The target is the HPr family phosphocarrier protein from Pectinatus.

Target sequence: MITRRMTIENPLGLHAAYAARLAAFARKSGSSIFLRKKGKKLARAADMVAVLGMLVRAGDELEILVDGLDEIEDMQKFMELIISLDR

Starting binder: SLKEKLKLAKEHMKEAERIIGDRSKIIAKLMEFVMEDMVAGQRLSEENFEIVKNYIREQAGGRLSDEEIDQLINLLKDLQERLSKIP

Predicted starting complex, target first:
């Protein structure tokens, strides 16, 4: 399991279109992907309702946890996806 | 105005709740989140709608028909279109 942190910059935060694309990626991944906002419960990235319920806003720090045989590659691809969506 | 957008979203959410009934609190919550983001200015692509549709189908676990699932997606598409016409 590896962990990375990034700040969400999209003015609308981690909104539904954003969460949909993350969930689609997580469902196809061989790794388990989790998201957490500080002090909160882990949410599975594949679970759109759990992710949306995190209420991640612009400026919030998002913790990403990836666990699997290909976790390093999957983390890199997942973060590239987030960067492309977050602009 | 924001008041008009919220009223329109509330009307669409009432119809979604009628279609879902008691069969899934998770699907009802998803519909609520998506509609709230649309009011806030988010627009979903056709790819986003397909991802949302697939999520709903999986969460339903056969408890909603394909026709009922299509009705829910059409409510989201209709709300998005109508919201685009409000300044």

All structures and effects on binding described here were computed, not measured in an experiment.

## Step 1: V34A and D37E

Both substitutions fell in binder helix 2, where V34 touched target A16, and D37 lay against target H15 and A16, hydrogen-bonding to the latter's backbone. The variant ranked far worse than the starting template. It could not be placed reliably on the target, so no contacts explain the result.

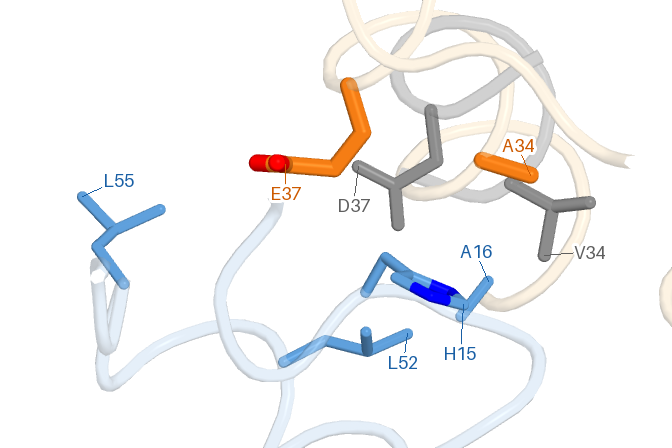
V34A and D37E near target H15, A16 and L52, with old side chains gray, new ones orange and target residues blue. Here and below, any dashes link polar atoms that lie close in one sampled model; the text goes by what most predictions agree on, which may be fewer bonds.

## Step 2: N48E and Q59D

In binder helix 3, N48 rested against target A17, while Q59 had no lasting contact. The pair was predicted to be beneficial and entered the template. E48 kept the A17 contact and added a salt bridge to target R21, a plausible source of the gain. D59 found no steady partner, but binder Y55 gained contact with target R27 and a hydrogen bond to the target's M48 backbone.

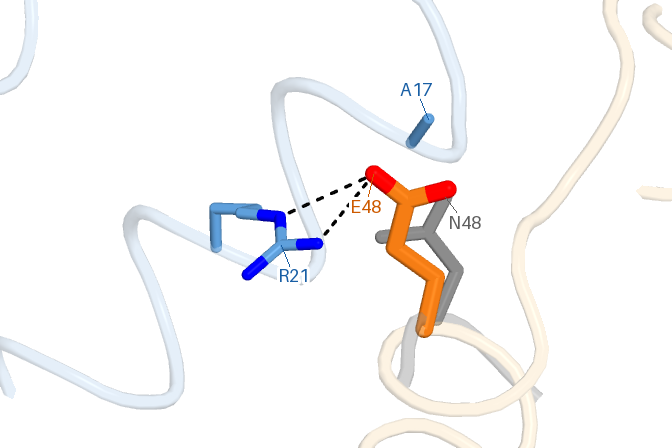
N48E beside target A17 and R21.

## Step 3: I26K and Y55I

Binder I26, in helix 2, touched target V49. Y55, in helix 3, spanned target R27, D47, M48 and V49, hydrogen-bonding to D47 and the backbone of the last two. This design ranked far better and became the template. K26 stayed against V49 and formed a salt bridge with D47, I55 retained R27 and M48, and binder D59 now paired with R27. The new charge pairs may have outweighed the tyrosine's hydrogen bonds, though neither substitution was tested alone.

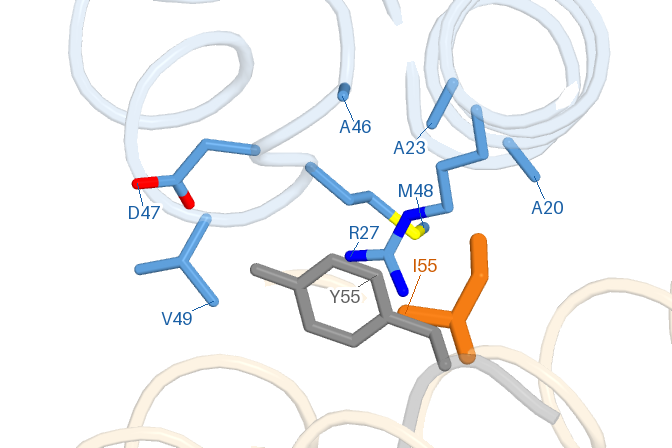
Y55I among target R27, D47, M48 and V49.

## Step 4: D37I and A40F

Binder D37 held the backbone of target A16, while A40, further along helix 2, only grazed target L12. Together the substitutions were predicted to be strongly deleterious. I37 still touched target H15 and A16 but could not make the hydrogen bond, and F40 found no stable contact. Binder V34 and Q42 also lost target A16 and A17, respectively, suggesting that the whole patch had loosened.

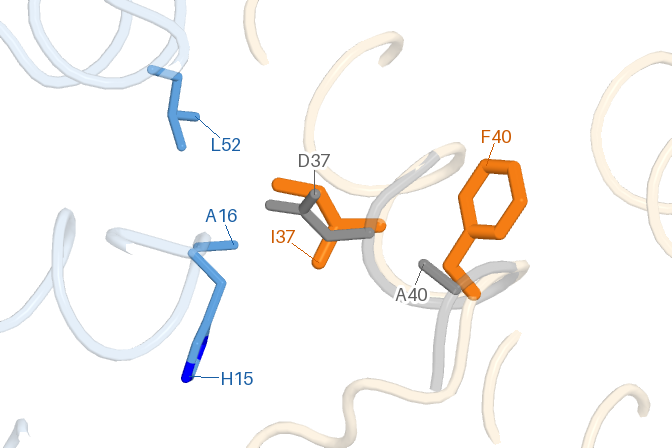
D37I and A40F with target H15, A16 and L52.

## Step 5: D37S and E48D

This step shortened binder D37, bonded to target A16, and E48, paired with target R21. The effect was predicted to be neutral, and the template was kept. S37 preserved the backbone hydrogen bond and D48 the salt bridge, so these polar interactions seemed to matter more than side-chain length.

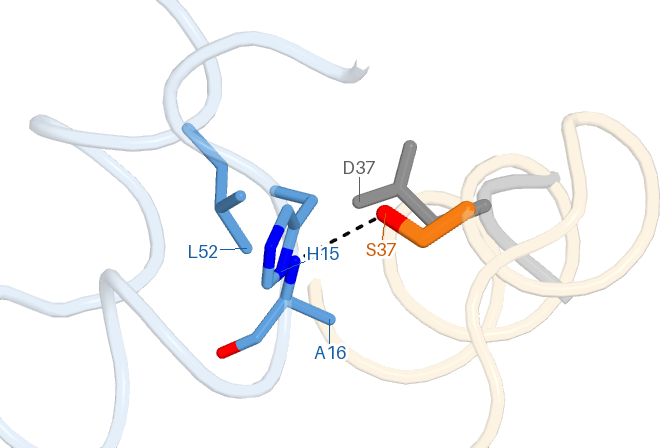
D37S near target H15, A16 and L52.

## Step 6: I51H and D59V

On binder helix 3, I51 lay across target A20 and R21, and D59 paired with target R27. The result ranked far worse. H51 kept its neighbours and reached target A24, but V59 gave up the salt bridge. Either that loss or a polar ring against the alanines could have been responsible.

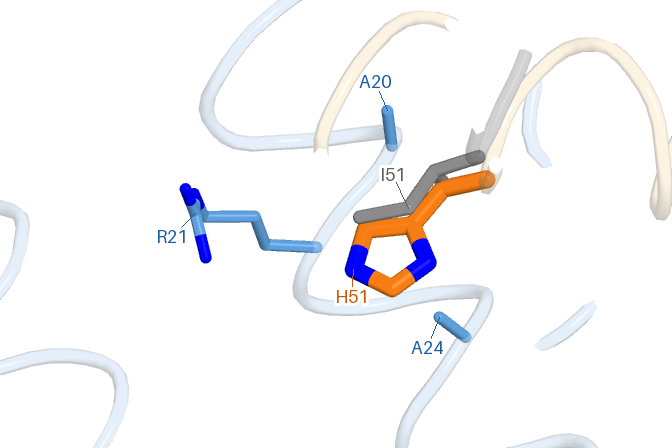
I51H against target A20, R21 and A24.

## Step 7: A40L and E48L

Leucine replaced both binder A40, at the fringe of target L12, and E48, which met target A17 and R21. The change was predicted to be harmful. L48 touched the same residues without the salt bridge, L40 made no lasting contact, and binder V34 slipped off target A16. Nonpolar contact apparently could not stand in for the charge pair.

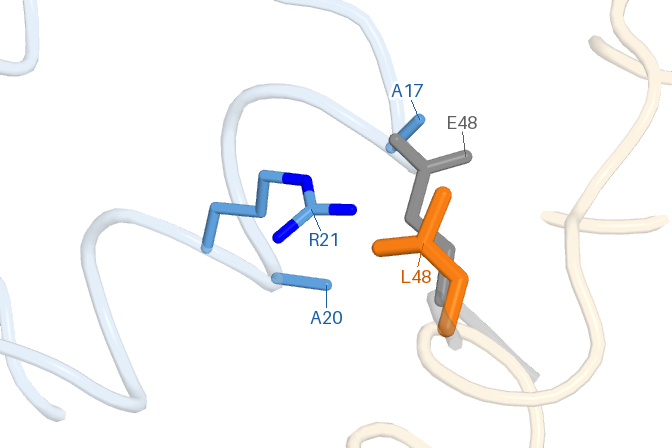
E48L with target A17, A20 and R21.

## Step 8: E47R and I55L

Binder E47, in helix 3, formed a salt bridge with target R21, while I55 touched target R27 and M48. This variant ranked far worse than the template. L55 kept those contacts and added target A23, whereas R47 brought a positive charge up against R21. Repulsion was the likely problem, although leucine's different shape may have contributed.

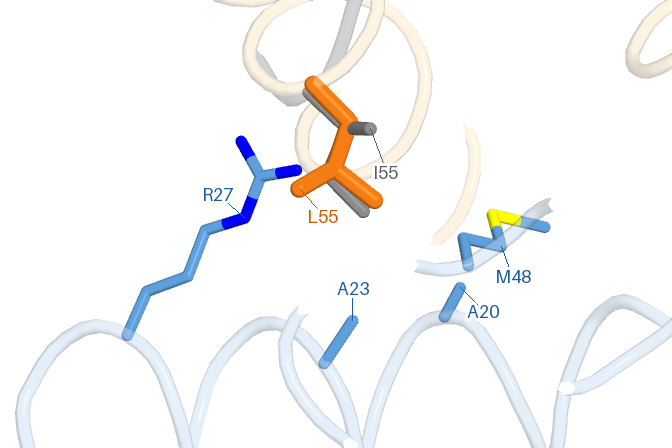
I55L among target A20, A23, R27 and M48.

## Step 9: Q42L and E58W

Q42, in the loop between binder helices 2 and 3, contacted target L12, H15 and A17, and E58 in helix 3 paired with target R27. Replacing them was predicted to be very harmful. No dependable model of the complex emerged, so the cost of losing either polar group remained unclear.

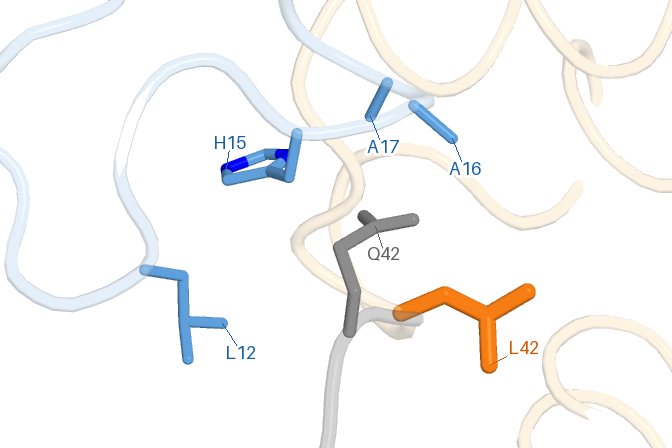
Q42L laid onto the earlier design's pose, near target L12, H15, A16 and A17.

## Step 10: L44P and E47R

Binder loop residue L44 leaned on target A17, and E47 paired with target R21. The combination ranked worse. P44 lost steady contact, R47 again sat close to R21, and binder F33 left target G53. Charge repulsion and thinner packing probably both played a part.

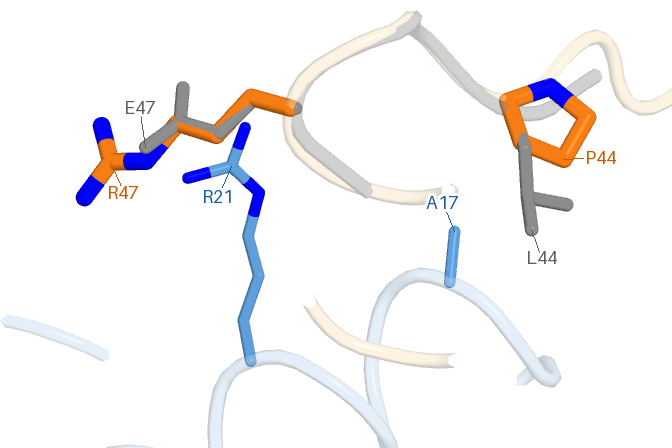
L44P and E47R beside target A17 and R21.

## Step 11: E47Q and D59E

Binder E47 and D59 made salt bridges with target R21 and R27, respectively. Their substitution was predicted to be strongly deleterious. Q47 offered R21 a hydrogen bond instead, and E59 no longer held R27. Weakening the pairing at both arginines at once may have been too costly.

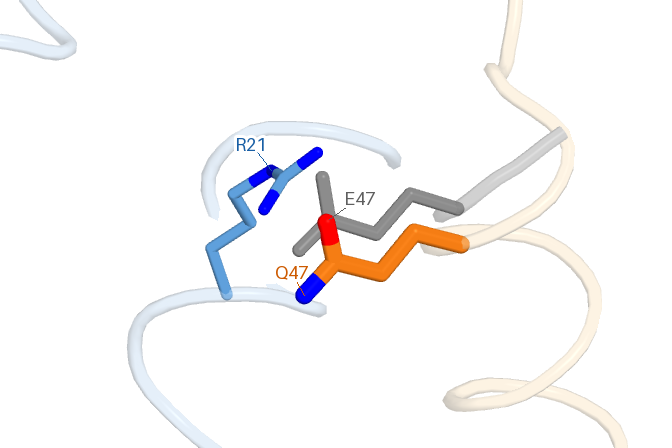
E47Q facing target R21.

## Step 12: E48I and I55D

Binder E48 touched target A17 and paired with R21, while I55 sat against target R27 and M48. The design ranked far worse. I48 lost the salt bridge, and although D55 made one with R27, binder D59 lost its own. Binder V34 also left target A16. The new acid seemingly just displaced an existing partner while putting charge beside a methionine.

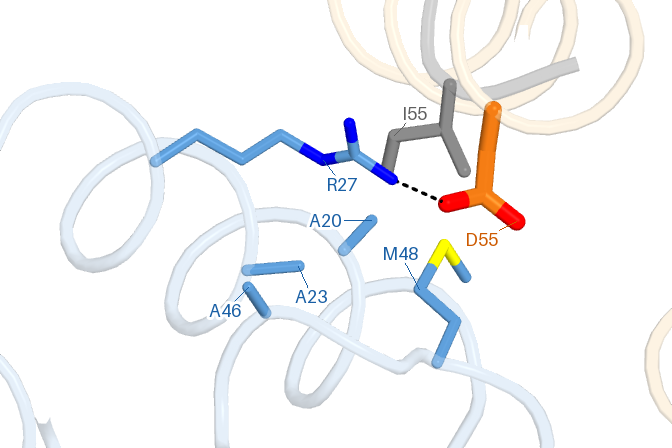
I55D near target A23, R27 and M48.

## Step 13: L30E and D59E

L30, in binder helix 2, contacted target V49, and D59 paired with target R27. These substitutions were predicted to be very harmful. E30 placed a carboxylate against the hydrophobic target M48 and V49, probably at a cost in desolvation. E59 reached R27 this time, but also approached the like charge of target D47.

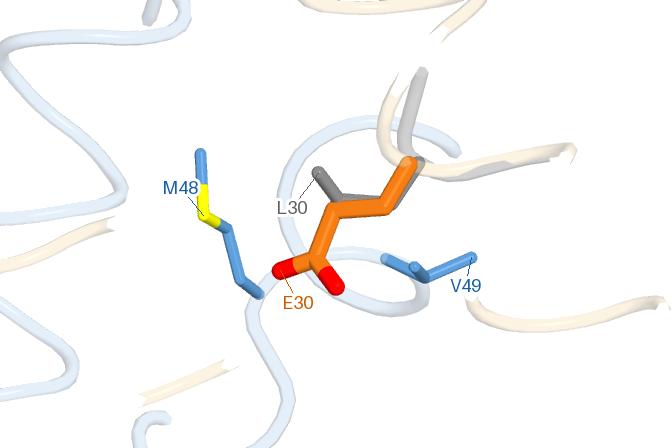
L30E against target M48 and V49.

## Step 14: F33L and I51K

F33, in binder helix 2, covered target L52 and G53, and I51 met target A20 and R21. The pair ranked worse. L33 traded G53 for target V49, while K51 added target A24. An aromatic ring may cover the flat glycine surface better, and lysine seemed a poor match for alanines flanking an arginine.

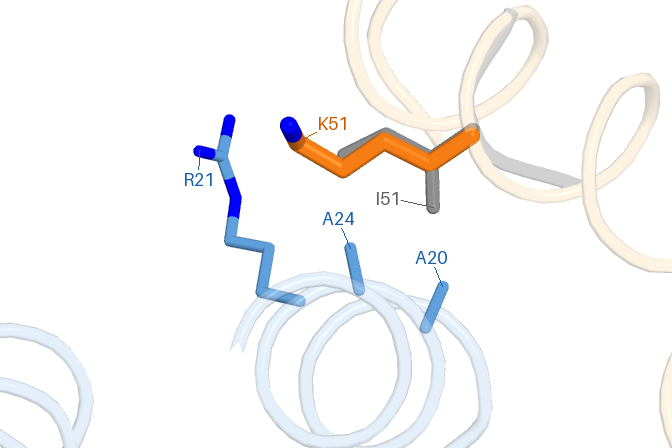
I51K with target A20, R21 and A24.

## Step 15: Q42D and L44F

In the binder loop, Q42 touched target L12, H15 and A17, and L44 touched only A17. The change was predicted to be helpful and was carried into the template. D42 hydrogen-bonded to target H15 and the backbone of A16 and A17, and F44 covered both alanines. Binder V52 gained target M48 as I55 lost it. Aspartate suits the free backbone amides at the start of a helix, which, along with the ring's broader cover, could explain the gain.

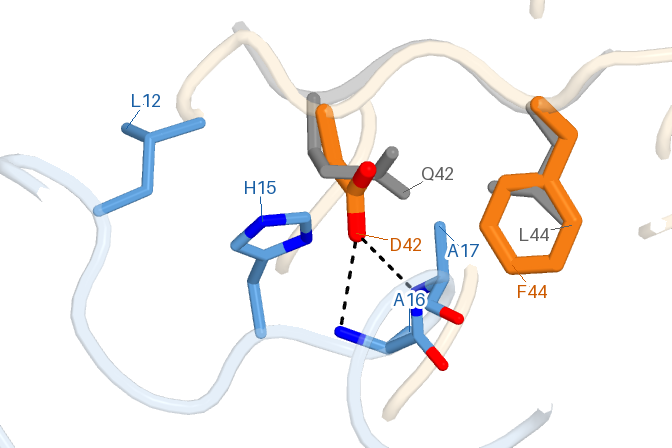
Q42D and L44F beside target L12, H15, A16 and A17.

## Step 16: E47Q and E48D

Binder E47 and E48 both formed salt bridges with target R21. The variant ranked about the same, leaving the template unchanged. D48 kept its bridge, while Q47 and binder S45 hydrogen-bonded to R21. One acid with polar support apparently sufficed here, hinting that D59E contributed to the drop in step 11.

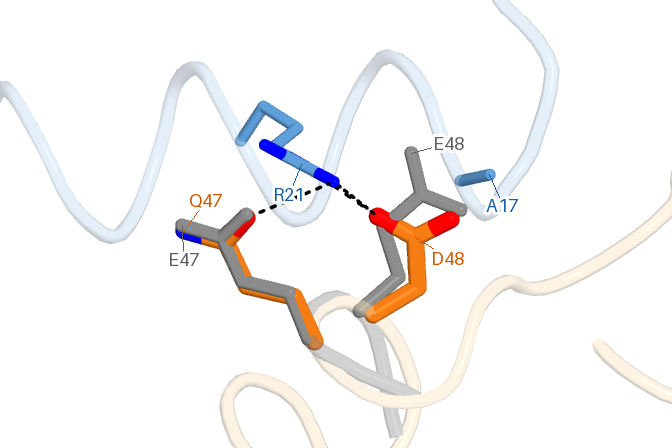
E47Q and E48D near target A17 and R21.

## The final design and what the target wants

The best design came from step 15. It carried I26K, Q42D, L44F, N48E, Y55I and Q59D, and ranked far better than the start, with a confidently predicted interface.

Final binder: SLKEKLKLAKEHMKEAERIIGDRSKKIAKLMEFVMEDMVAGDRFSEEEFEIVKNIIREDAGGRLSDEEIDQLINLLKDLQERLSKIP

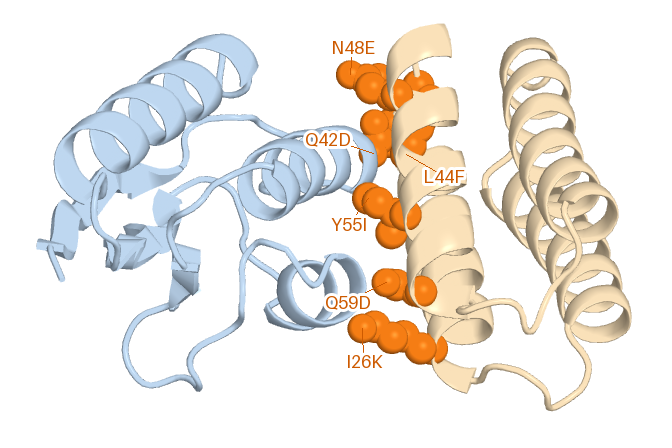
The whole final complex, with the target pale blue, the binder pale orange and side chains that differ from the start as orange spheres.

The predictions favored nonpolar contacts bordered by matched charges. Binder L30, F33 and V52 covered the target patch of M48, V49, L52 and G53, while V34, F44 and I51 covered its exposed alanines. Short hydrogen-bond acceptors suited the target backbone at A16 and A17: aspartate or serine at binder position 37, and aspartate at 42. Target R21 was best met by acids at binder positions 47 and 48, or at least 48. Target R27 was served by binder E58 and D59 alongside I55, and target D47 by binder K26.

Because substitutions came in pairs, these individual preferences remain inferences. With that caveat, the predictions favored avoiding positive charge near target R21, polar or charged side chains at binder positions 30, 51 and 55, hydrophobic replacements at 37, 42, 48, 58 and 59, and longer acids at 37 and 59.